The target is the E3 ubiquitin-protein ligase RKP from Arabidopsis thaliana.

Target sequence: KLHGDLDVSVSQREGISVVHHGVGPPIVGLEEFSICGDIRIVKPPLVLESLALFSSARANACIWKGKWMYEVALETSGIQQLGWATLACPFTDQKGVGDADDSYAFDGRRVSKWNKEAEPYGQSWVAGDVIGCCIDLNCDEIYFYRNGVSLGAAFTGIRKLGPGFGYYPAISLSQGERCELNFGAYPF

Starting nanobody, numbered sequentially along the chain: QVQLQESGGGLVQAGGSLRLSCTTSGFYFKHWAFSWFRQAPGEEREFVGAISWSGGETDYADSVKGRFTISRDNAKNTFYLQMNSLKTEDTAVYYCAADHNEEYTSPSEYYYWGQGTQVTVSS

Backbone model:
Amino acid sequence: KLHGDLDVSVSQREGISVVHHGVGPPIVGLEEFSICGDIRIVKPPLVLESLALFSSARANACIWKGKWMYEVALETSGIQQLGWATLACPFTDQKGVGDADDSYAFDGRRVSKWNKEAEPYGQSWVAGDVIGCCIDLNCDEIYFYRNGVSLGAAFTGIRKLGPGFGYYPAISLSQGERCELNFGAYPF
Amino acid sequence: QVQLQESGGGLVQAGGSLRLSCTTSGFYFKHWAFSWFRQAPGEEREFVGAISWSGGETDYADSVKGRFTISRDNAKNTFYLQMNSLKTEDTAVYYCAADHNEEYTSPSEYYYWGQGTQVTVSS
């Protein structure tokens, strides 16, 4: 279940869409068929480990309006790129969340935010930290929290045009990195 | 396909200089850390130095500090080892290596390697 004003219940009326802030199943999970690389998945809780040098995945729900948050509990403290991507954002064995202009990421190992290029942002992370990943499409901002404390706005004026406009929770993991995802199934 | 290719090796007199290059392809270069290792006959491959993904951090083995400098050129997908004040004990095959995560001092941590270039320092 997503937090904020996202409604994951989607009208099934033919040819007519009720205006919604997002699309997805009642319980948000990982879109396993679109995983790039090799991710071992353990459920419950939803724990991911990258077995390839670099792996990327999206949730199976997105939003195009309103606010949404998910959390990542870090089991390891290496290179991970946590954030948001459109459906059309390409993932490859070397490019992940934040490498294309329609994706945005925080990486606390390199203490950087990524949208095509890296810029300094945030704080270094350690195993056991909980990273909040937030998107606000009312204000066109993406921001992150570390253990409940805001790291400030990472991105403003985020992209809202083109194919696959809606933003999915998305993560990339370097080899051996592990994390637990909370898309709202339990309290933040 | 990920590839690394060393060049610039050769014969040089002690006290001289060489610049090695490692040209890469198939990498999204700006994400990757790179390292140089060397191997003398009958010895294990040893760490020479490394450069971080951003180029902001470098690290060197004690035996080469002050004499060797690593740099990277993201526009050319190439990184370099400038070797000055060469000594006969620098004679070895020099290898470049790459890792997506971080630079390491242990060769067992690296998956991608070049084929090596011979450096011979004569007295």

All structures and binding outcomes here are computed predictions, not measurements.

## Trial 1: Position 101

Is predicted binding impaired by leucine in place of the binder's Asn101? No, it is roughly preserved. Asn101, in CDR3, hydrogen-bonds to the target's Ser174. Leucine's side chain cannot do this, which suggests the bond is dispensable, although the variant has no reliable pose to confirm it. The starting design remains the parent sequence.

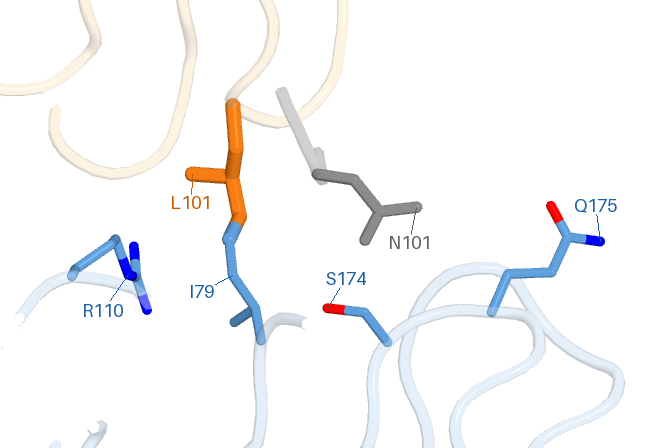
Leucine (orange) in place of the binder's Asn101 (gray), with the target's Ile79, Arg110, Ser174 and Gln175 in blue. Only one of the repeated predictions is pictured each time, with dashes for its possible hydrogen bonds; some don't hold up in repeat predictions, and the text doesn't count them.

## Trial 2: Position 31

Might a binder with tyrosine in place of His31 be expected to bind more poorly? Yes, poorer binding is expected. His31, in CDR1, hydrogen-bonds to the target's Asp99 and rests against both Asp99 and Trp114. Tyrosine may be too large here, but its placement is uncertain. His31 stays.

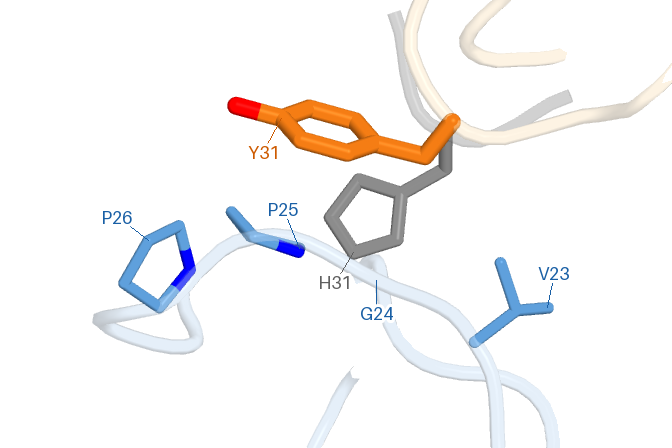
Tyrosine in place of His31, with the old binder overlaid on the new pose, beside the target's Val23, Gly24, Pro25 and Pro26.

## Trial 3: Position 101

Any predicted binding penalty from glycine in place of the binder's Asn101? None; it is a computed bonus. The hydrogen bond to the target's Ser174 goes, and glycine only grazes its Ile79. Elsewhere, binder Tyr28 settles against target Gln94, while binder Trp32 shifts its packing from Gln94 to target Leu53. Glycine's small size or flexibility may let the loops seat better, which leucine would not offer. This variant becomes the parent sequence.

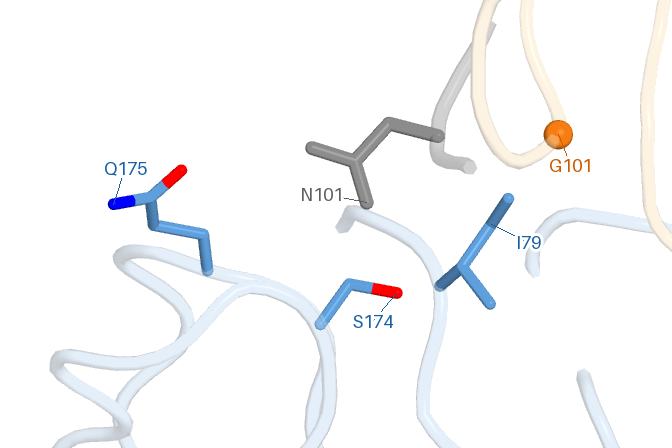
Glycine in place of Asn101, with the target's Ile79, Ser174 and Gln175.

## Trial 4: Position 26

Would swapping the parent sequence for a variant with leucine in place of Gly26 improve the binder? No, a large setback is predicted. Gly26, in CDR1, hydrogen-bonds through its backbone to the target's Gln94. The leucine variant cannot be placed with confidence; perhaps a side chain disturbs a backbone shape that glycine adopts easily. Gly26 is kept.

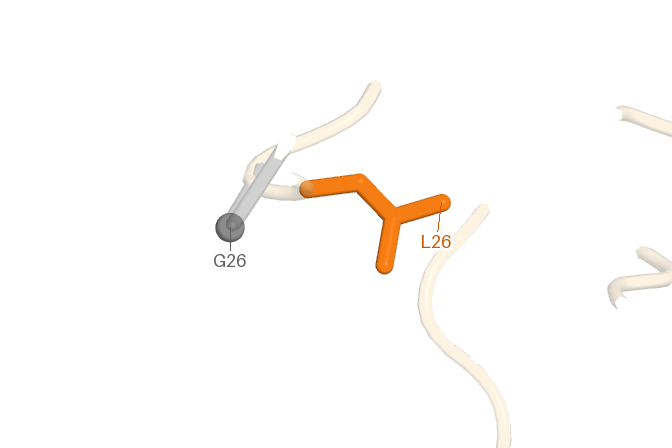
Leucine in place of Gly26, with the old binder overlaid on the new pose and no target residue close enough to draw.

## Trial 5: Position 28

In which direction does tryptophan in place of the binder's Tyr28 push predicted binding? Sharply downward. This CDR1 tyrosine lies against the target's loop residues Gln94, Lys95 and Asp99, and its backbone hydrogen-bonds to Gln94. No dependable pose emerges with tryptophan, whose larger ring system may not fit that surface. Tyr28 stays.

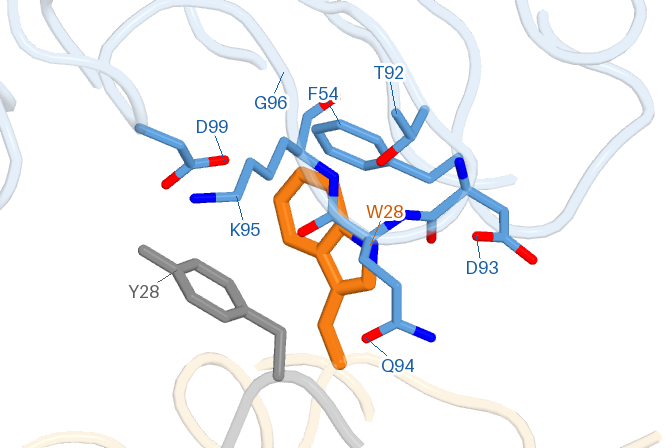
Tryptophan in place of Tyr28, with target residues including Gln94, Lys95 and Asp99.

## Trial 6: Position 27

Is predicted binding impaired by glutamine in place of the binder's Phe27? Yes, severely. Phe27 only brushes the target's Gln94, and the variant's pose is uncertain, so the contacts do not explain the loss. The hydrophobic ring might support CDR1 from within the nanobody. The parent sequence is unchanged.

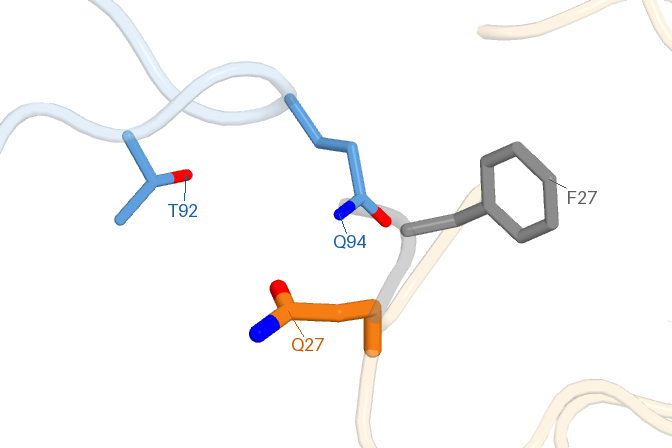
Glutamine in place of Phe27, with the old binder overlaid on the new pose, near the target's Thr92 and Gln94.

## Trial 7: Position 100

Might a binder with lysine in place of His100 be expected to bind more poorly? Yes, much poorer binding is expected. His100, in CDR3, sits against Phe54 on a target strand. Lysine has no flat face to offer that aromatic ring, a plausible cause, though the variant gives no trustworthy pose. The replacement is dropped.

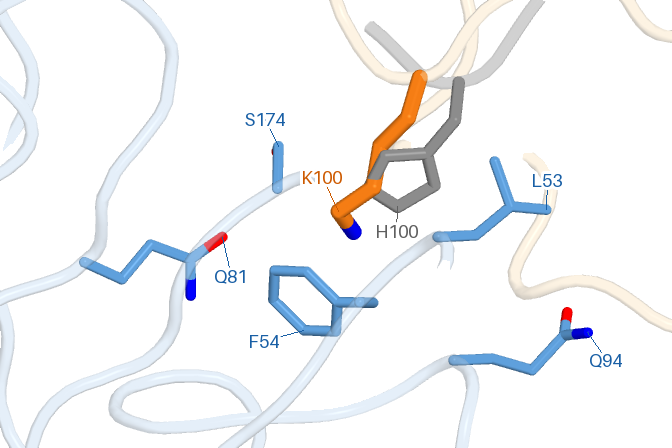
Lysine in place of His100, with the target's Leu53, Phe54, Gln81, Gln94 and Ser174.

## Trial 8: Position 100

Any predicted binding penalty from arginine in place of the binder's His100? None; the prediction is a gain. Arginine keeps the contact with the target's Phe54, adds hydrogen bonds to its Gln81 and the backbone of its Gln94, and forms a salt bridge with its Asp99. These apparently outweigh the nearby positive charge of target Arg110.

Elsewhere, binder His31 gains a hydrogen bond to that Arg110, and binder Tyr111 meets target Leu53 as binder Trp32 leaves it. Since lysine is also positive, the benefit probably depends on arginine's flat guanidinium group, which can pack like a ring while donating hydrogen bonds. Arg100 joins Gly101 in the parent sequence.

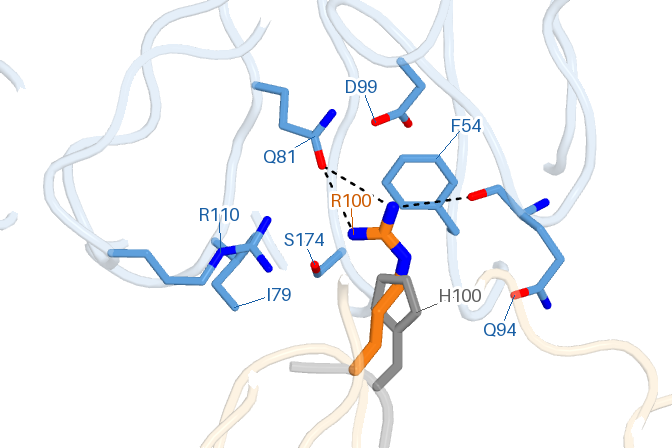
Arginine in place of His100, with target residues including Phe54, Gln81, Gln94, Asp99 and Arg110.

## Trial 9: Position 32

Would exchanging the parent sequence for a variant with histidine in place of Trp32 improve the binder? No, it is a major predicted setback. Trp32, in CDR1, hydrogen-bonds to the target's Gln94. Histidine can form such bonds too, but its shorter reach may fall short; without a reliable pose, that remains a guess. Trp32 is retained.

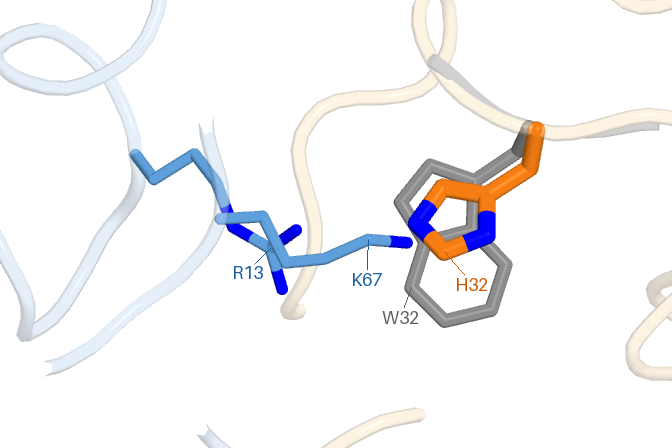
Histidine in place of Trp32, with the old binder overlaid on the new pose, near the target's Arg13 and Lys67.

## Trial 10: Position 31

In which direction does tyrosine in place of His31 push predicted binding, now that the binder carries Arg100 and Gly101? Steeply downward. His31 still engages the target's Asp99 and Trp114, and now hydrogen-bonds to its Arg110 through both side chain and backbone. Tyrosine again yields no convincing pose, consistent with a polar site too tight for it. His31 stays.

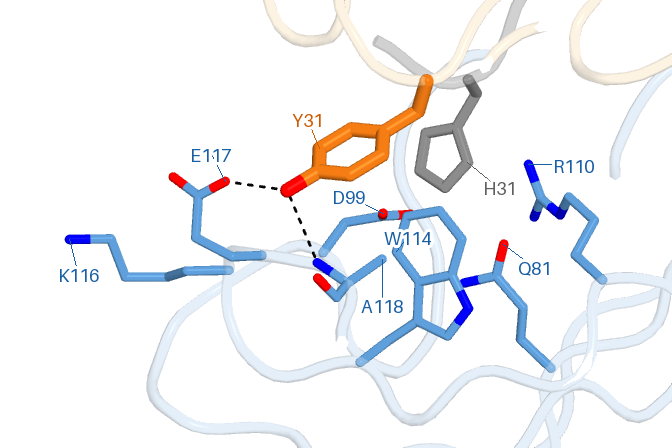
Tyrosine in place of His31, with target residues including Asp99, Arg110 and Trp114.

## Trial 11: Position 32

Is predicted binding impaired by tyrosine in place of the binder's Trp32? Not at all; it is greatly enhanced. Tyrosine keeps a hydrogen bond to the target's Gln94 and also packs against it, while binder Tyr28 gains a hydrogen bond to the backbone of target Lys116. Slimmer than tryptophan and longer than histidine, tyrosine may combine fit with reach. Tyr32 enters the parent sequence.

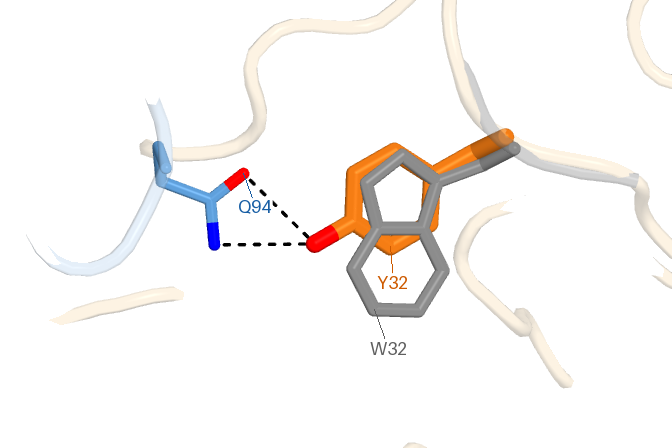
Tyrosine in place of Trp32, with the target's Gln94.

## Trial 12: Position 31

Might a binder with glutamine in place of His31 be expected to bind more poorly? No; predicted binding is similar. Glutamine reproduces the hydrogen bonds to the target's Asp99 and Arg110 and still leans on its Trp114, though no longer on Asp99. Binder Tyr28 loses its bond to target Lys116, and binder Lys30 its packing against Trp114, at little apparent cost. A medium-sized polar side chain seems sufficient here. The parent sequence keeps His31.

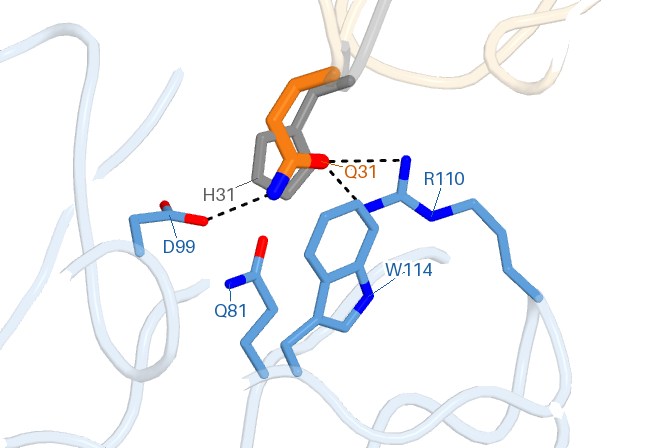
Glutamine in place of His31, with the target's Gln81, Asp99, Arg110 and Trp114.

## Trial 13: Position 26

Any binding penalty from threonine in place of the binder's Gly26? Yes, a penalty is predicted. Gly26 now only skims the target's Gln94, as does threonine. Binder Phe27 gains packing against Gln94, while binder Glu102 loses its packing against target Ile79. This exchange does not clearly explain the result, but together with the leucine trial it suggests that the loop prefers glycine. Gly26 stays.

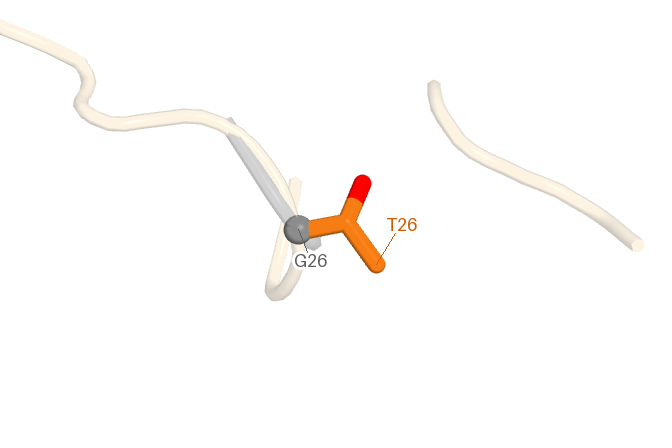
Threonine in place of Gly26, with no target residue close enough to draw.

## Trial 14: Position 53

Would trading the parent sequence for a variant with glutamine in place of Trp53 improve the binder? No, a large setback is expected. Trp53, in CDR2, lies against the target's Arg110, Trp114 and Ala118, whereas glutamine makes only glancing contact with Arg110 and Trp114. Binder Tyr28 also loses its packing against target Gln94, and binder His31 its backbone bond to target Arg110. Binder Arg100 is no longer close to Arg110's like charge, but any relief seems too small to offset losing the broad aromatic surface. Trp53 is kept.

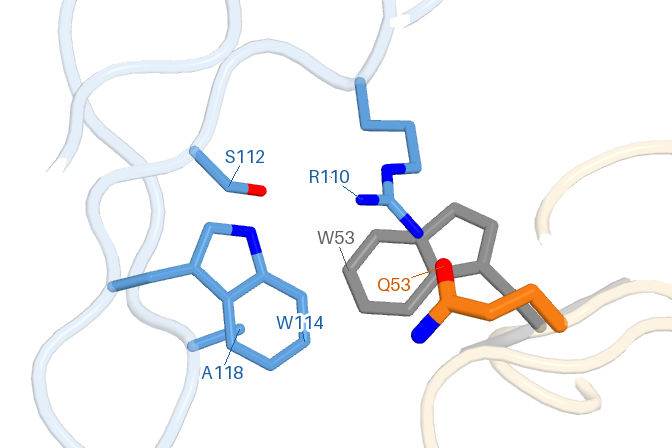
Glutamine in place of Trp53, with the target's Arg110, Ser112, Trp114 and Ala118.

## What RKP wants from a binder

The best design overall comes from trial 11. It carries Tyr32, Arg100 and Gly101, has a confidently modelled interface, and is predicted to bind far better than the start.

Final sequence: QVQLQESGGGLVQAGGSLRLSCTTSGFYFKHYAFSWFRQAPGEEREFVGAISWSGGETDYADSVKGRFTISRDNAKNTFYLQMNSLKTEDTAVYYCAADRGEEYTSPSEYYYWGQGTQVTVSS

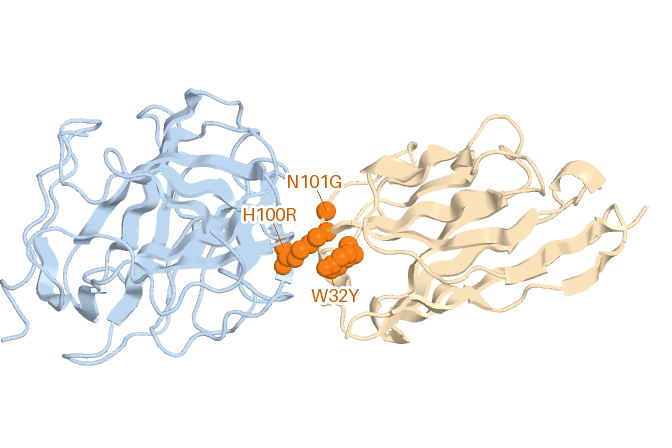
The whole final complex, with the target pale blue, the binder pale orange, and the replacements Tyr32, Arg100 and Gly101 as orange spheres.

The predictions favor a binder that gathers around the target's Gln94 and Asp99 and covers its Trp114. In CDR1, that means tyrosines at 28 and 32 to pack and hydrogen-bond at Gln94, and histidine or glutamine at 31 to link target Asp99 and Arg110. In CDR2, they favor tryptophan's broad face at 53. In CDR3, they favor arginine at 100, reaching target Phe54, Gln81 and Asp99, followed by glycine at 101.

The modelled interface also includes salt bridges from binder Lys30 and Glu102 to target Glu117 and Arg109 respectively, and binder Tyr111 and Tyr112 against target Leu53, though no trial tests these positions.

On the binder, the predictions disfavor leucine or threonine at 26, larger rings at 28 or 31, glutamine for the aromatics at 27 or 53, histidine at 32, and lysine at 100. Shape and reach appear to matter here beyond simply being aromatic or positively charged.